# Antibody Fv variants against a DUF5615 domain-containing protein

Target, a bacterial DUF5615 domain-containing protein: MSPKYLIDVNLPYYFSFWNNPEYIHQLDIERTAKDSDIWSYAQRGAMTIVTKDSDFSNRMLVSLPPPRVIHFRVGNITMKAFHSLVAGIWNEAIELSENYKLVVIFDDKIEAFN

Starting Fv, with each chain numbered sequentially: VH: QVQLVQSGAEVKKPGASVKVSCKASGYHFIYFQMHWVRQAPGQGLEWMGRIAIFFNKIKYAPRLQDRVTMTRDTSTSTVYMELSSLRSEDTAVYYCARLQALGYGDYWGQGTTVTVSS VL: DVVMTQSPLSLPVTLGQPASISCKSSQSLLELQGVRALHWFQQRPGQSPRRLIYKASNRDSGVPDRFSGSGSGTDFTLKISRVEAEDVGVYYCMQDLNKIGTFGQGTRLEIK

Backbone model:
Amino acid sequence: MSPKYLIDVNLPYYFSFWNNPEYIHQLDIERTAKDSDIWSYAQRGAMTIVTKDSDFSNRMLVSLPPPRVIHFRVGNITMKAFHSLVAGIWNEAIELSENYKLVVIFDDKIEAFN
Amino acid sequence: QVQLVQSGAEVKKPGASVKVSCKASGYHFIYFQMHWVRQAPGQGLEWMGRIAIFFNKIKYAPRLQDRVTMTRDTSTSTVYMELSSLRSEDTAVYYCARLQALGYGDYWGQGTTVTVSS
Amino acid sequence: DVVMTQSPLSLPVTLGQPASISCKSSQSLLELQGVRALHWFQQRPGQSPRRLIYKASNRDSGVPDRFSGSGSGTDFTLKISRVEAEDVGVYYCMQDLNKIGTFGQGTRLEIK
Repeated sequence: MSPKYLIDVNLPYYFSFWNNPEYIHQLDIERTAKDSDIWSYAQRGAMTIVTKDSDFSNRMLVSLPPPRVIHFRVGNITMKAFHSLVAGIWNEAIELSENYKLVVIFDDKIEAFN
Repeated sequence: QVQLVQSGAEVKKPGASVKVSCKASGYHFIYFQMHWVRQAPGQGLEWMGRIAIFFNKIKYAPRLQDRVTMTRDTSTSTVYMELSSLRSEDTAVYYCARLQALGYGDYWGQGTTVTVSS
Repeated sequence: DVVMTQSPLSLPVTLGQPASISCKSSQSLLELQGVRALHWFQQRPGQSPRRLIYKASNRDSGVPDRFSGSGSGTDFTLKISRVEAEDVGVYYCMQDLNKIGTFGQGTRLEIK
């Protein structure tokens, strides 16, 4: 079994929406990896990078998949608020990511780009 | 199905080196880590080190870092552990193990007995 | 170096009764995001080790729910709610703070 999603080091580790074998968290592989190494890892595995870091989304805009990117572009919010946001949109975000190279999640909308 | 198959038993003299192999199958080798753990006769488990395969980043047990070298060959899905300057207290069963979180499970090789005797 | 101390080292238990194994570390095992770098392993007689619990409290797939892990900081506990005959073996805690592992000495569980 191989992971489909790579969860960036800055996203929650203990989280009900990515606690199964479709997901691998960066803390479980290499905490201090460079962004370029994370990209190559995800590219080689045809994964979607899930991140808060705009560097991945900026790179995705000028690249071809793989990898793909789901970018959380939300402000500083509580874990409770983040959980509520993801509960409302995660299925849609995953579905969009299957057809678009970049999905950007805001606190009030989702945008997808090819 | 995930399998870790290790090389066969070895008998070595003090001062020699041993290189144990661990061939992985049944999963995408490069996305995971591999650990090496040994167990001397009648003793507990001793962690030796861990390699993050894709990144080729390795952590060694401080007690062993001067004598142990871990490498991987991604073309054969194989991890190697080499221990140099062998002593009698290095007599043990050596295991490779994939210890991954989040329901990936843990998998252990069958163990490789290394006997160091004069 | 992180020192791991298990107690007891020998644990005779009556079949069907609870068992508890303690593991103490010489420093906090708390990592980023509340990750607790402490794991529990079982080794049955004549077998390779098997992980039971990862990251203090998460059971691996196929591990019976009578096994549970708890603790934080430097003090951790593995509990077996009702000991069965198949639980005979040696139990190890292991820390991997900063990806450098250390096993405890082991606790031998036997049915009395």

All structures and outcomes described here were computed from a structural model and remain likely but unverified predictions.

## 1. Heavy R50N

With heavy R50N in place, the binder roughly matched the starting design in predicted binding. Heavy Arg50, in CDR-H2, had formed a salt bridge with target Glu30, whereas the shorter, neutral asparagine made no lasting contact. Heavy Gln33 gained a hydrogen bond to the backbone of target Ile29. The bridge appeared dispensable, or its loss was offset, and the starting design remained the current lead.

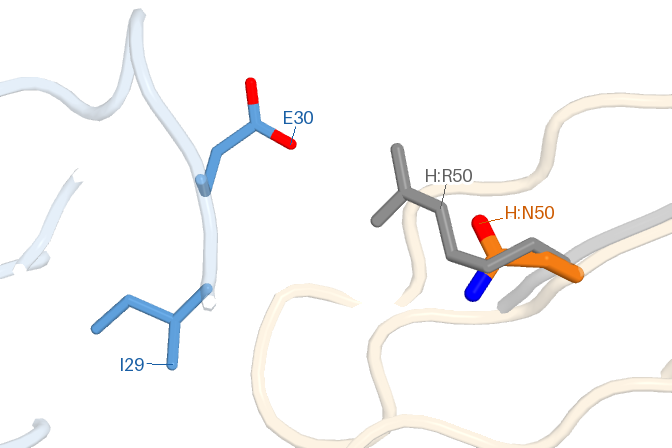
Heavy R50N near target Ile29 and Glu30, with the old side chain in gray, the new one in orange and target residues in blue. Only one of the repeated predictions is pictured each time, with dashes for its possible hydrogen bonds; a bond that most other predictions lack is treated as absent in the text.

## 2. Heavy Y27F/F55N

When heavy Y27F/F55N was introduced into the current lead, predicted binding was greatly weakened. Heavy Tyr27 in CDR-H1 had only grazed target Met1, while heavy Phe55 in CDR-H2 had lain against target Ile29, Glu30, Ala33, Asp37 and Tyr41. The candidate could not be placed reliably on the target and was dropped. Losing that broad aromatic contact was the likelier cause, although the replacements were not separated.

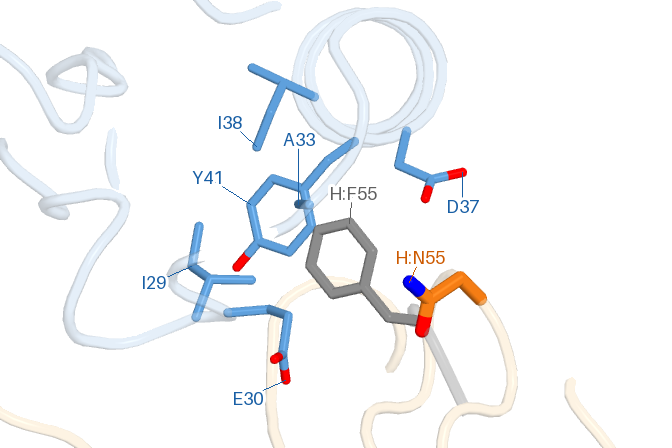
Heavy F55N with target Ile29, Glu30, Ala33, Asp37 and Tyr41.

## 3. Light K99L

The takeaway for light K99L was that predicted binding held steady. Light Lys99, in CDR-L3, had hydrogen-bonded to the backbone of target Leu27. Leucine lost that bond and only brushed target Glu30 and Arg31, while heavy Gln33 again bonded to the target Ile29 backbone. The lysine seemed to offer little net benefit, and the current lead was unchanged.

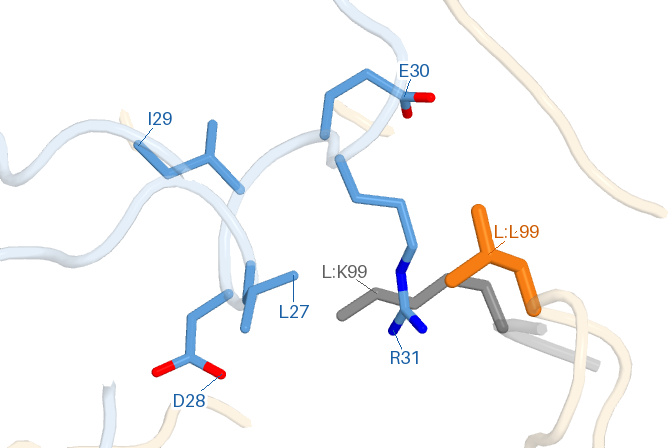
Light K99L beside the target stretch from Leu27 to Arg31.

## 4. Heavy Y104G

With heavy Y104G in place, the binder was predicted to fall far short of the current lead. Heavy Tyr104, in CDR-H3, had rested on target Pro21 and hydrogen-bonded to the backbone of target Pro21 and Tyr23. No dependable binding geometry emerged for the candidate, which was rejected. Glycine probably removed an anchor and may also have made the loop more flexible.

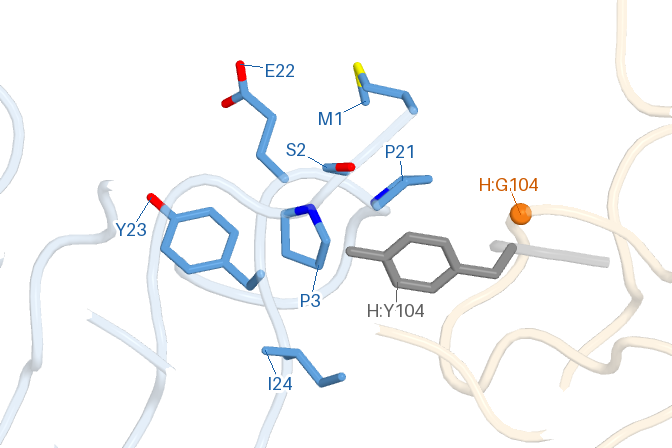
Heavy Y104G with target Pro21, Glu22, Tyr23 and Ile24.

## 5. Heavy F55K

When heavy F55K was introduced, modelled binding was severely weakened. The Fv's position became uncertain, so no contacts could be assigned to the lysine. This candidate isolated heavy Phe55, and suggested that a flexible, charged side chain could not stand in for a ring among target Ile29, Ala33 and Tyr41, even with acidic Glu30 and Asp37 nearby. The phenylalanine was retained.

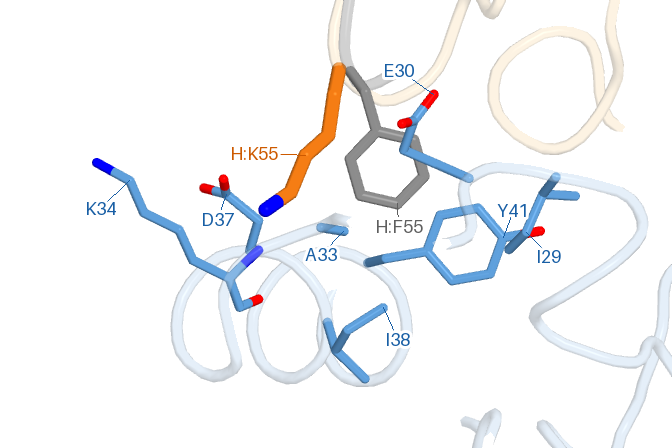
Heavy F55K, laid onto the earlier design's pose, with target Ile29, Glu30, Ala33, Asp37 and Tyr41.

## 6. Heavy Q100Y

For heavy Q100Y, the takeaway was a steep deterioration in predicted binding. Heavy Gln100, in CDR-H3, had hydrogen-bonded to the backbone of target Asp28. The tyrosine candidate gave no trustworthy complex and was set aside. A bulky ring may have been unable to fit where the slender amide had reached the target's main chain.

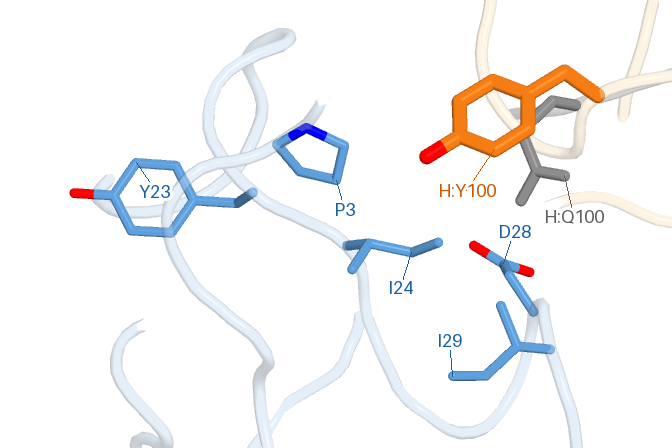
Heavy Q100Y near target Ile24, Asp28 and Ile29.

## 7. Light K99D

With light K99D in place, the binder outperformed the current lead by a wide predicted margin. Light Asp99 gave up lysine's bond to the target Leu27 backbone and settled against target Arg31, despite the like charge of target Glu30 nearby. Heavy Gln33 gained packing and a backbone hydrogen bond with target Ile29, and heavy Tyr104 gained packing against target Tyr23. Light Gln33 lost its bond to the target Leu11 backbone.

Because neutral leucine at this position had made little difference, the benefit probably came from placing a negative charge beside target Arg31, beyond simply removing a positive one. This candidate became the current lead.

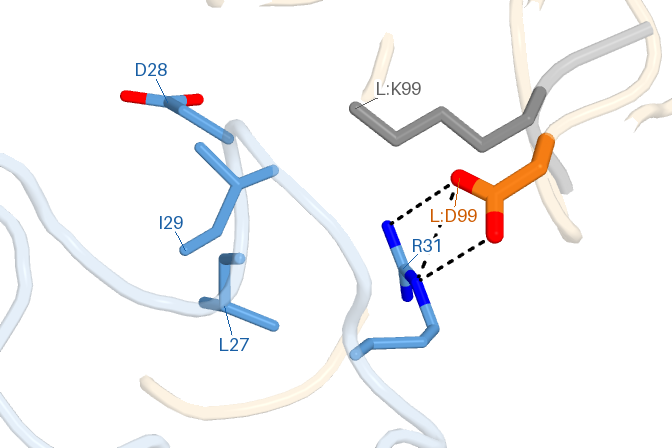
Light K99D with target Leu27, Asp28, Ile29 and Arg31.

## 8. Light E31K

When light E31K was introduced into the current lead, computed binding was weakened. Light Glu31, in CDR-L1, had formed a salt bridge with target Arg31, and lysine put a positive charge there instead. Light Gln33 gained backbone hydrogen bonds to target Leu11 and Tyr13, but heavy Gln33 lost its bond to target Asp28 and its packing against Ile29, and light Leu32 left target Leu27. Repulsion from the arginine was a plausible cause, and the replacement was discarded.

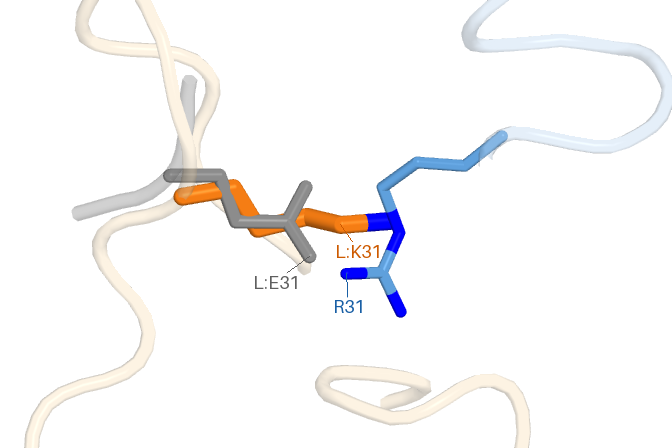
Light E31K beside target Arg31.

## 9. Heavy L102E

The takeaway for heavy L102E was that predicted binding deteriorated. Heavy Leu102, in CDR-H3, had contacted target Tyr13 and Asn19. Glutamate stayed against Tyr13 and hydrogen-bonded to it, but brought its charge close to target Asp28. Heavy Gln33 lost its bond to target Asp28 and its packing against Ile29, and heavy Tyr104 lost packing against target Tyr23. Repulsion probably outweighed the new bond, and the current lead kept its leucine.

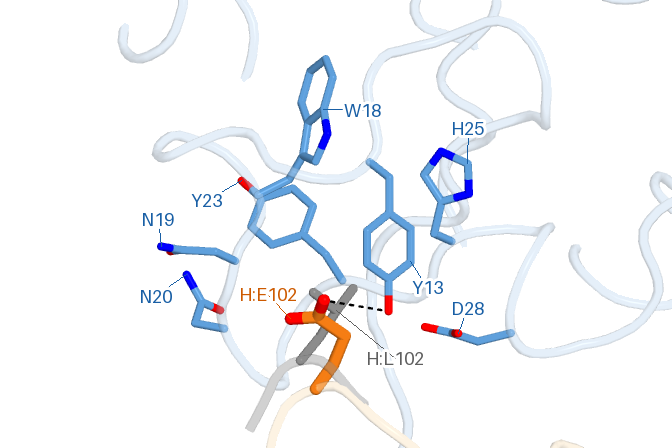
Heavy L102E with target Tyr13, Asn19 and Asp28.

## 10. Heavy Y31F

With heavy Y31F in place, the binder was predicted to outperform the current lead. Heavy Tyr31, in CDR-H1, had sat among target Pro3, Tyr41, Arg44, Gly45 and Met47, hydrogen-bonding to the backbone of Arg44 and Gly45. Phenylalanine gave up those bonds but kept the packing and the main-chain bond to target Tyr41, and also reached target Ser2. The hydroxyl's bonds may not have repaid the cost of removing it from water. The replacement was carried forward.

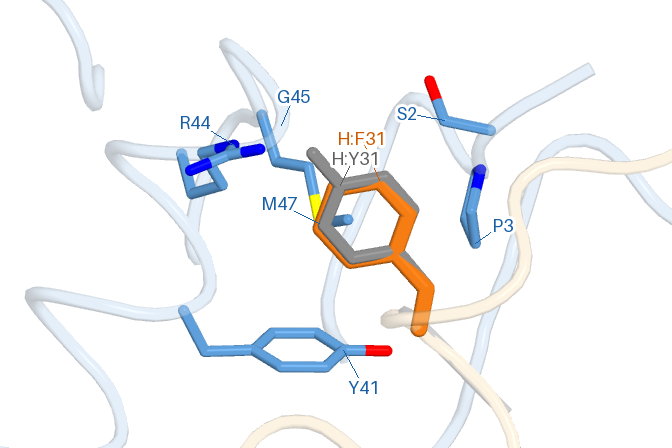
Heavy Y31F among target Ser2, Pro3, Tyr41, Arg44, Gly45 and Met47.

## 11. Heavy H28A

When heavy H28A was introduced, modelled binding improved. Heavy His28, in CDR-H1, had lain against target Met1 and Ser2, and alanine did the same. Elsewhere, light Gln33 lost packing against target Asn10, as did light Lys55 against target Tyr14. These contacts did not explain the gain, although a small side chain may have sat more easily beside the target's N-terminus. The candidate became the current lead.

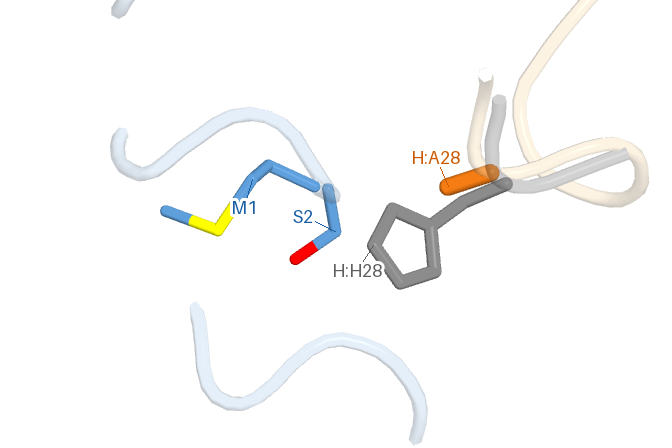
Heavy H28A next to target Met1 and Ser2.

## 12. Light R36I

For light R36I, the takeaway was essentially unchanged predicted binding. Arginine and isoleucine at this CDR-L1 position each only skimmed target Tyr14, and heavy Ala28 lost contact with target Met1. The position seemed too peripheral for the change in charge and shape to matter, and the replacement was not adopted.

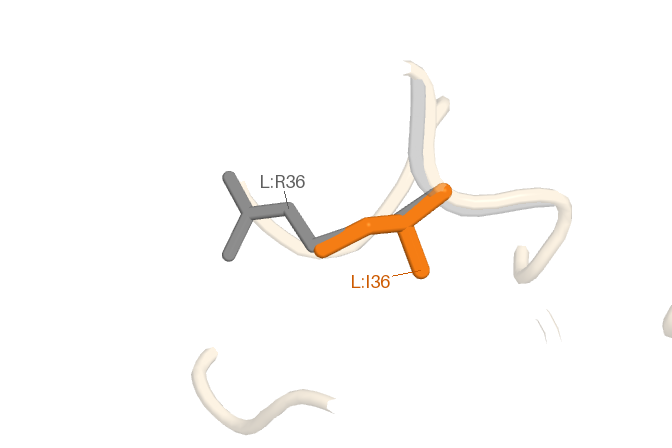
Light R36I, with no target residue close enough to be drawn.

## 13. Heavy L102F / light E31D

With heavy L102F / light E31D in place, the binder surpassed the current lead in predicted binding. Heavy Leu102 had by then touched only target Tyr13, whereas phenylalanine spread across Tyr13, Tyr14 and Asn19. Target Tyr14 also gained packing from light Val35 and a hydrogen bond from light Asn58. The shorter light Asp31 lost the salt bridge to target Arg31, keeping only a glancing contact, and light Leu32 left target Leu27.

Broader aromatic packing was a plausible source of the gain, but neither replacement was tested alone. Both were carried forward.

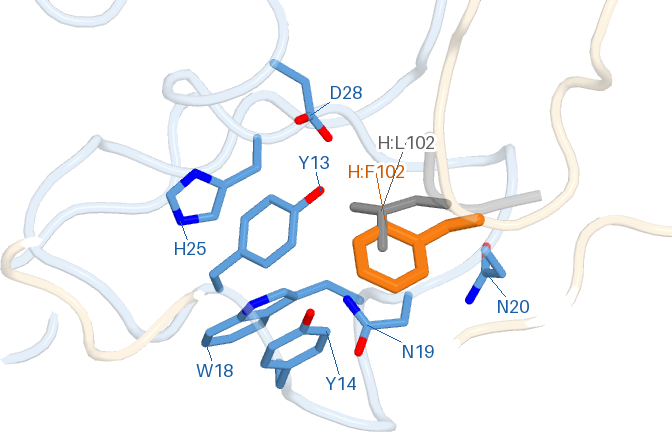
Heavy L102F with target Tyr13, Tyr14 and Asn19.

## 14. Heavy F102P / light N58G

When heavy F102P / light N58G was introduced into the current lead, predicted binding was weakened. Neither new residue held a stable contact, so the ring's packing against target Tyr13, Tyr14 and Asn19 disappeared along with the CDR-L2 hydrogen bond to Tyr14. New hydrogen bonds from heavy Gln100 and light Tyr54 to target Asp28, and from the light Arg36 backbone to target Tyr14, apparently did not compensate. The loss could not be apportioned between the replacements, and both were dropped.

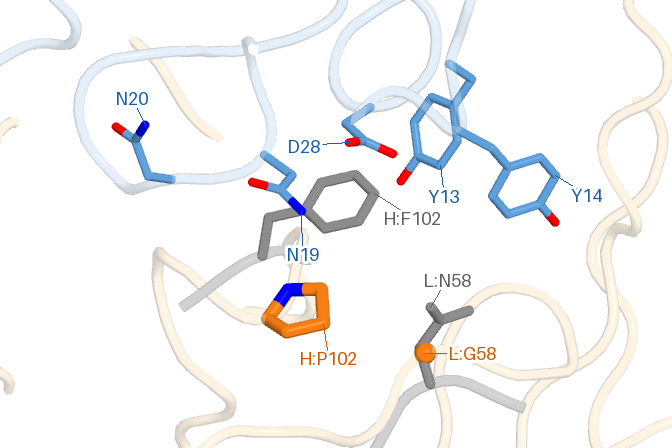
Heavy F102P / light N58G with target Tyr13, Tyr14, Asn19 and Asp28.

## 15. Heavy F32L/Q33M

The takeaway for heavy F32L/Q33M was that computed binding deteriorated. In CDR-H1, heavy Phe32 had pressed against target Pro3 and Ile24, while leucine scarcely reached Ile24. Heavy Met33 kept glutamine's packing against target Ile29 but lacked the amide that had bonded to the backbone of Asp28 and Ile29. Heavy Phe55 also lost contact with target Ile38. Either replacement, or both, could have been responsible, and neither was kept.

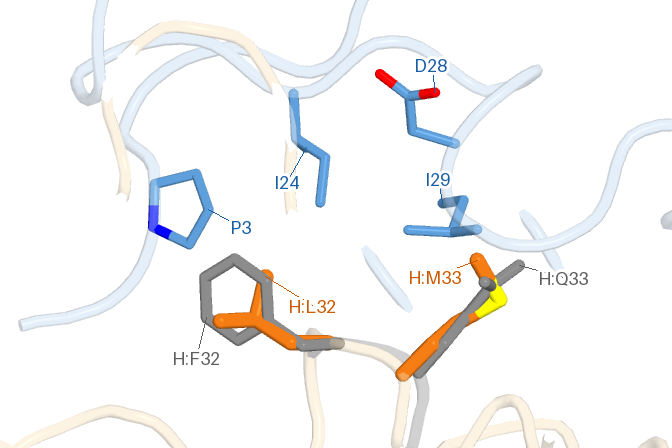
Heavy F32L/Q33M with target Pro3, Ile24, Asp28 and Ile29.

## 16. Heavy F54I

With heavy F54I in place, the binder was predicted to underperform the current lead. Heavy Phe54, in CDR-H2, had covered Ser40, Tyr41 and Arg44 on a target helix, and isoleucine no longer reached Ser40. Heavy Gln100 gained packing against target Asp28, but heavy Gln33 and Phe55 lost theirs against target Ile29 and Ile38, respectively. A flat ring seemed to suit this helix face better than a branched side chain, and the current lead stood.

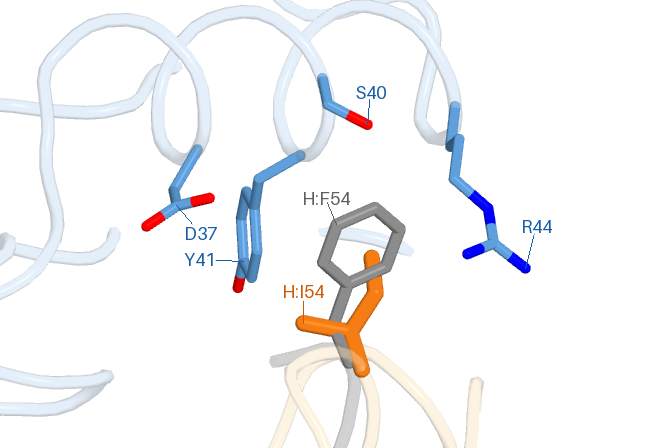
Heavy F54I with target Asp37, Ser40, Tyr41 and Arg44.

## Final design and what the target favored

Candidate 13 was the best overall, with predicted binding far better than that of the starting design. It carried heavy H28A/Y31F/L102F and light E31D/K99D.

Final Fv: VH: QVQLVQSGAEVKKPGASVKVSCKASGYAFIFFQMHWVRQAPGQGLEWMGRIAIFFNKIKYAPRLQDRVTMTRDTSTSTVYMELSSLRSEDTAVYYCARLQAFGYGDYWGQGTTVTVSS VL: DVVMTQSPLSLPVTLGQPASISCKSSQSLLDLQGVRALHWFQQRPGQSPRRLIYKASNRDSGVPDRFSGSGSGTDFTLKISRVEAEDVGVYYCMQDLNDIGTFGQGTRLEIK

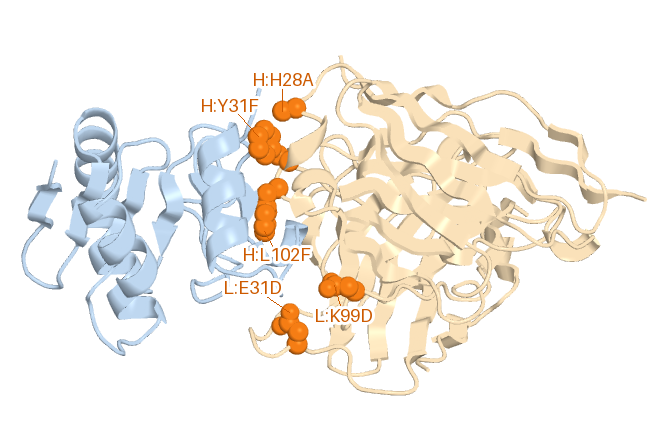
The final complex, with the target in pale blue, the binder in pale orange and side chains that differ from the start as orange spheres.

The predictions favored an interface built on heavy-chain aromatics. Heavy Phe31, Phe54 and Phe55 surrounded target Tyr41 and its helix, and heavy Tyr104 held target Pro21 and Tyr23. Heavy Phe102 against target Tyr13 and Tyr14, and heavy Phe32 against target Pro3 and Ile24, fitted this pattern, though their support came only from paired replacements. Beside the target's N-terminus, a small alanine was preferred to histidine at heavy position 28.

Among polar residues, the predictions favored aspartate at light position 99, which formed a salt bridge with target Arg31 in the final model. They also supported keeping an acid at light position 31 and the amides of heavy Gln100 and, less certainly, heavy Gln33 near target Asp28. Heavy position 50 and light position 36 tolerated the replacements tried. The predictions disfavored a positive charge at light position 31 beside target Arg31, a negative charge at heavy position 102 near target Asp28, a bulky ring at heavy position 100, and the loss of a ring at heavy position 54, 55 or 104.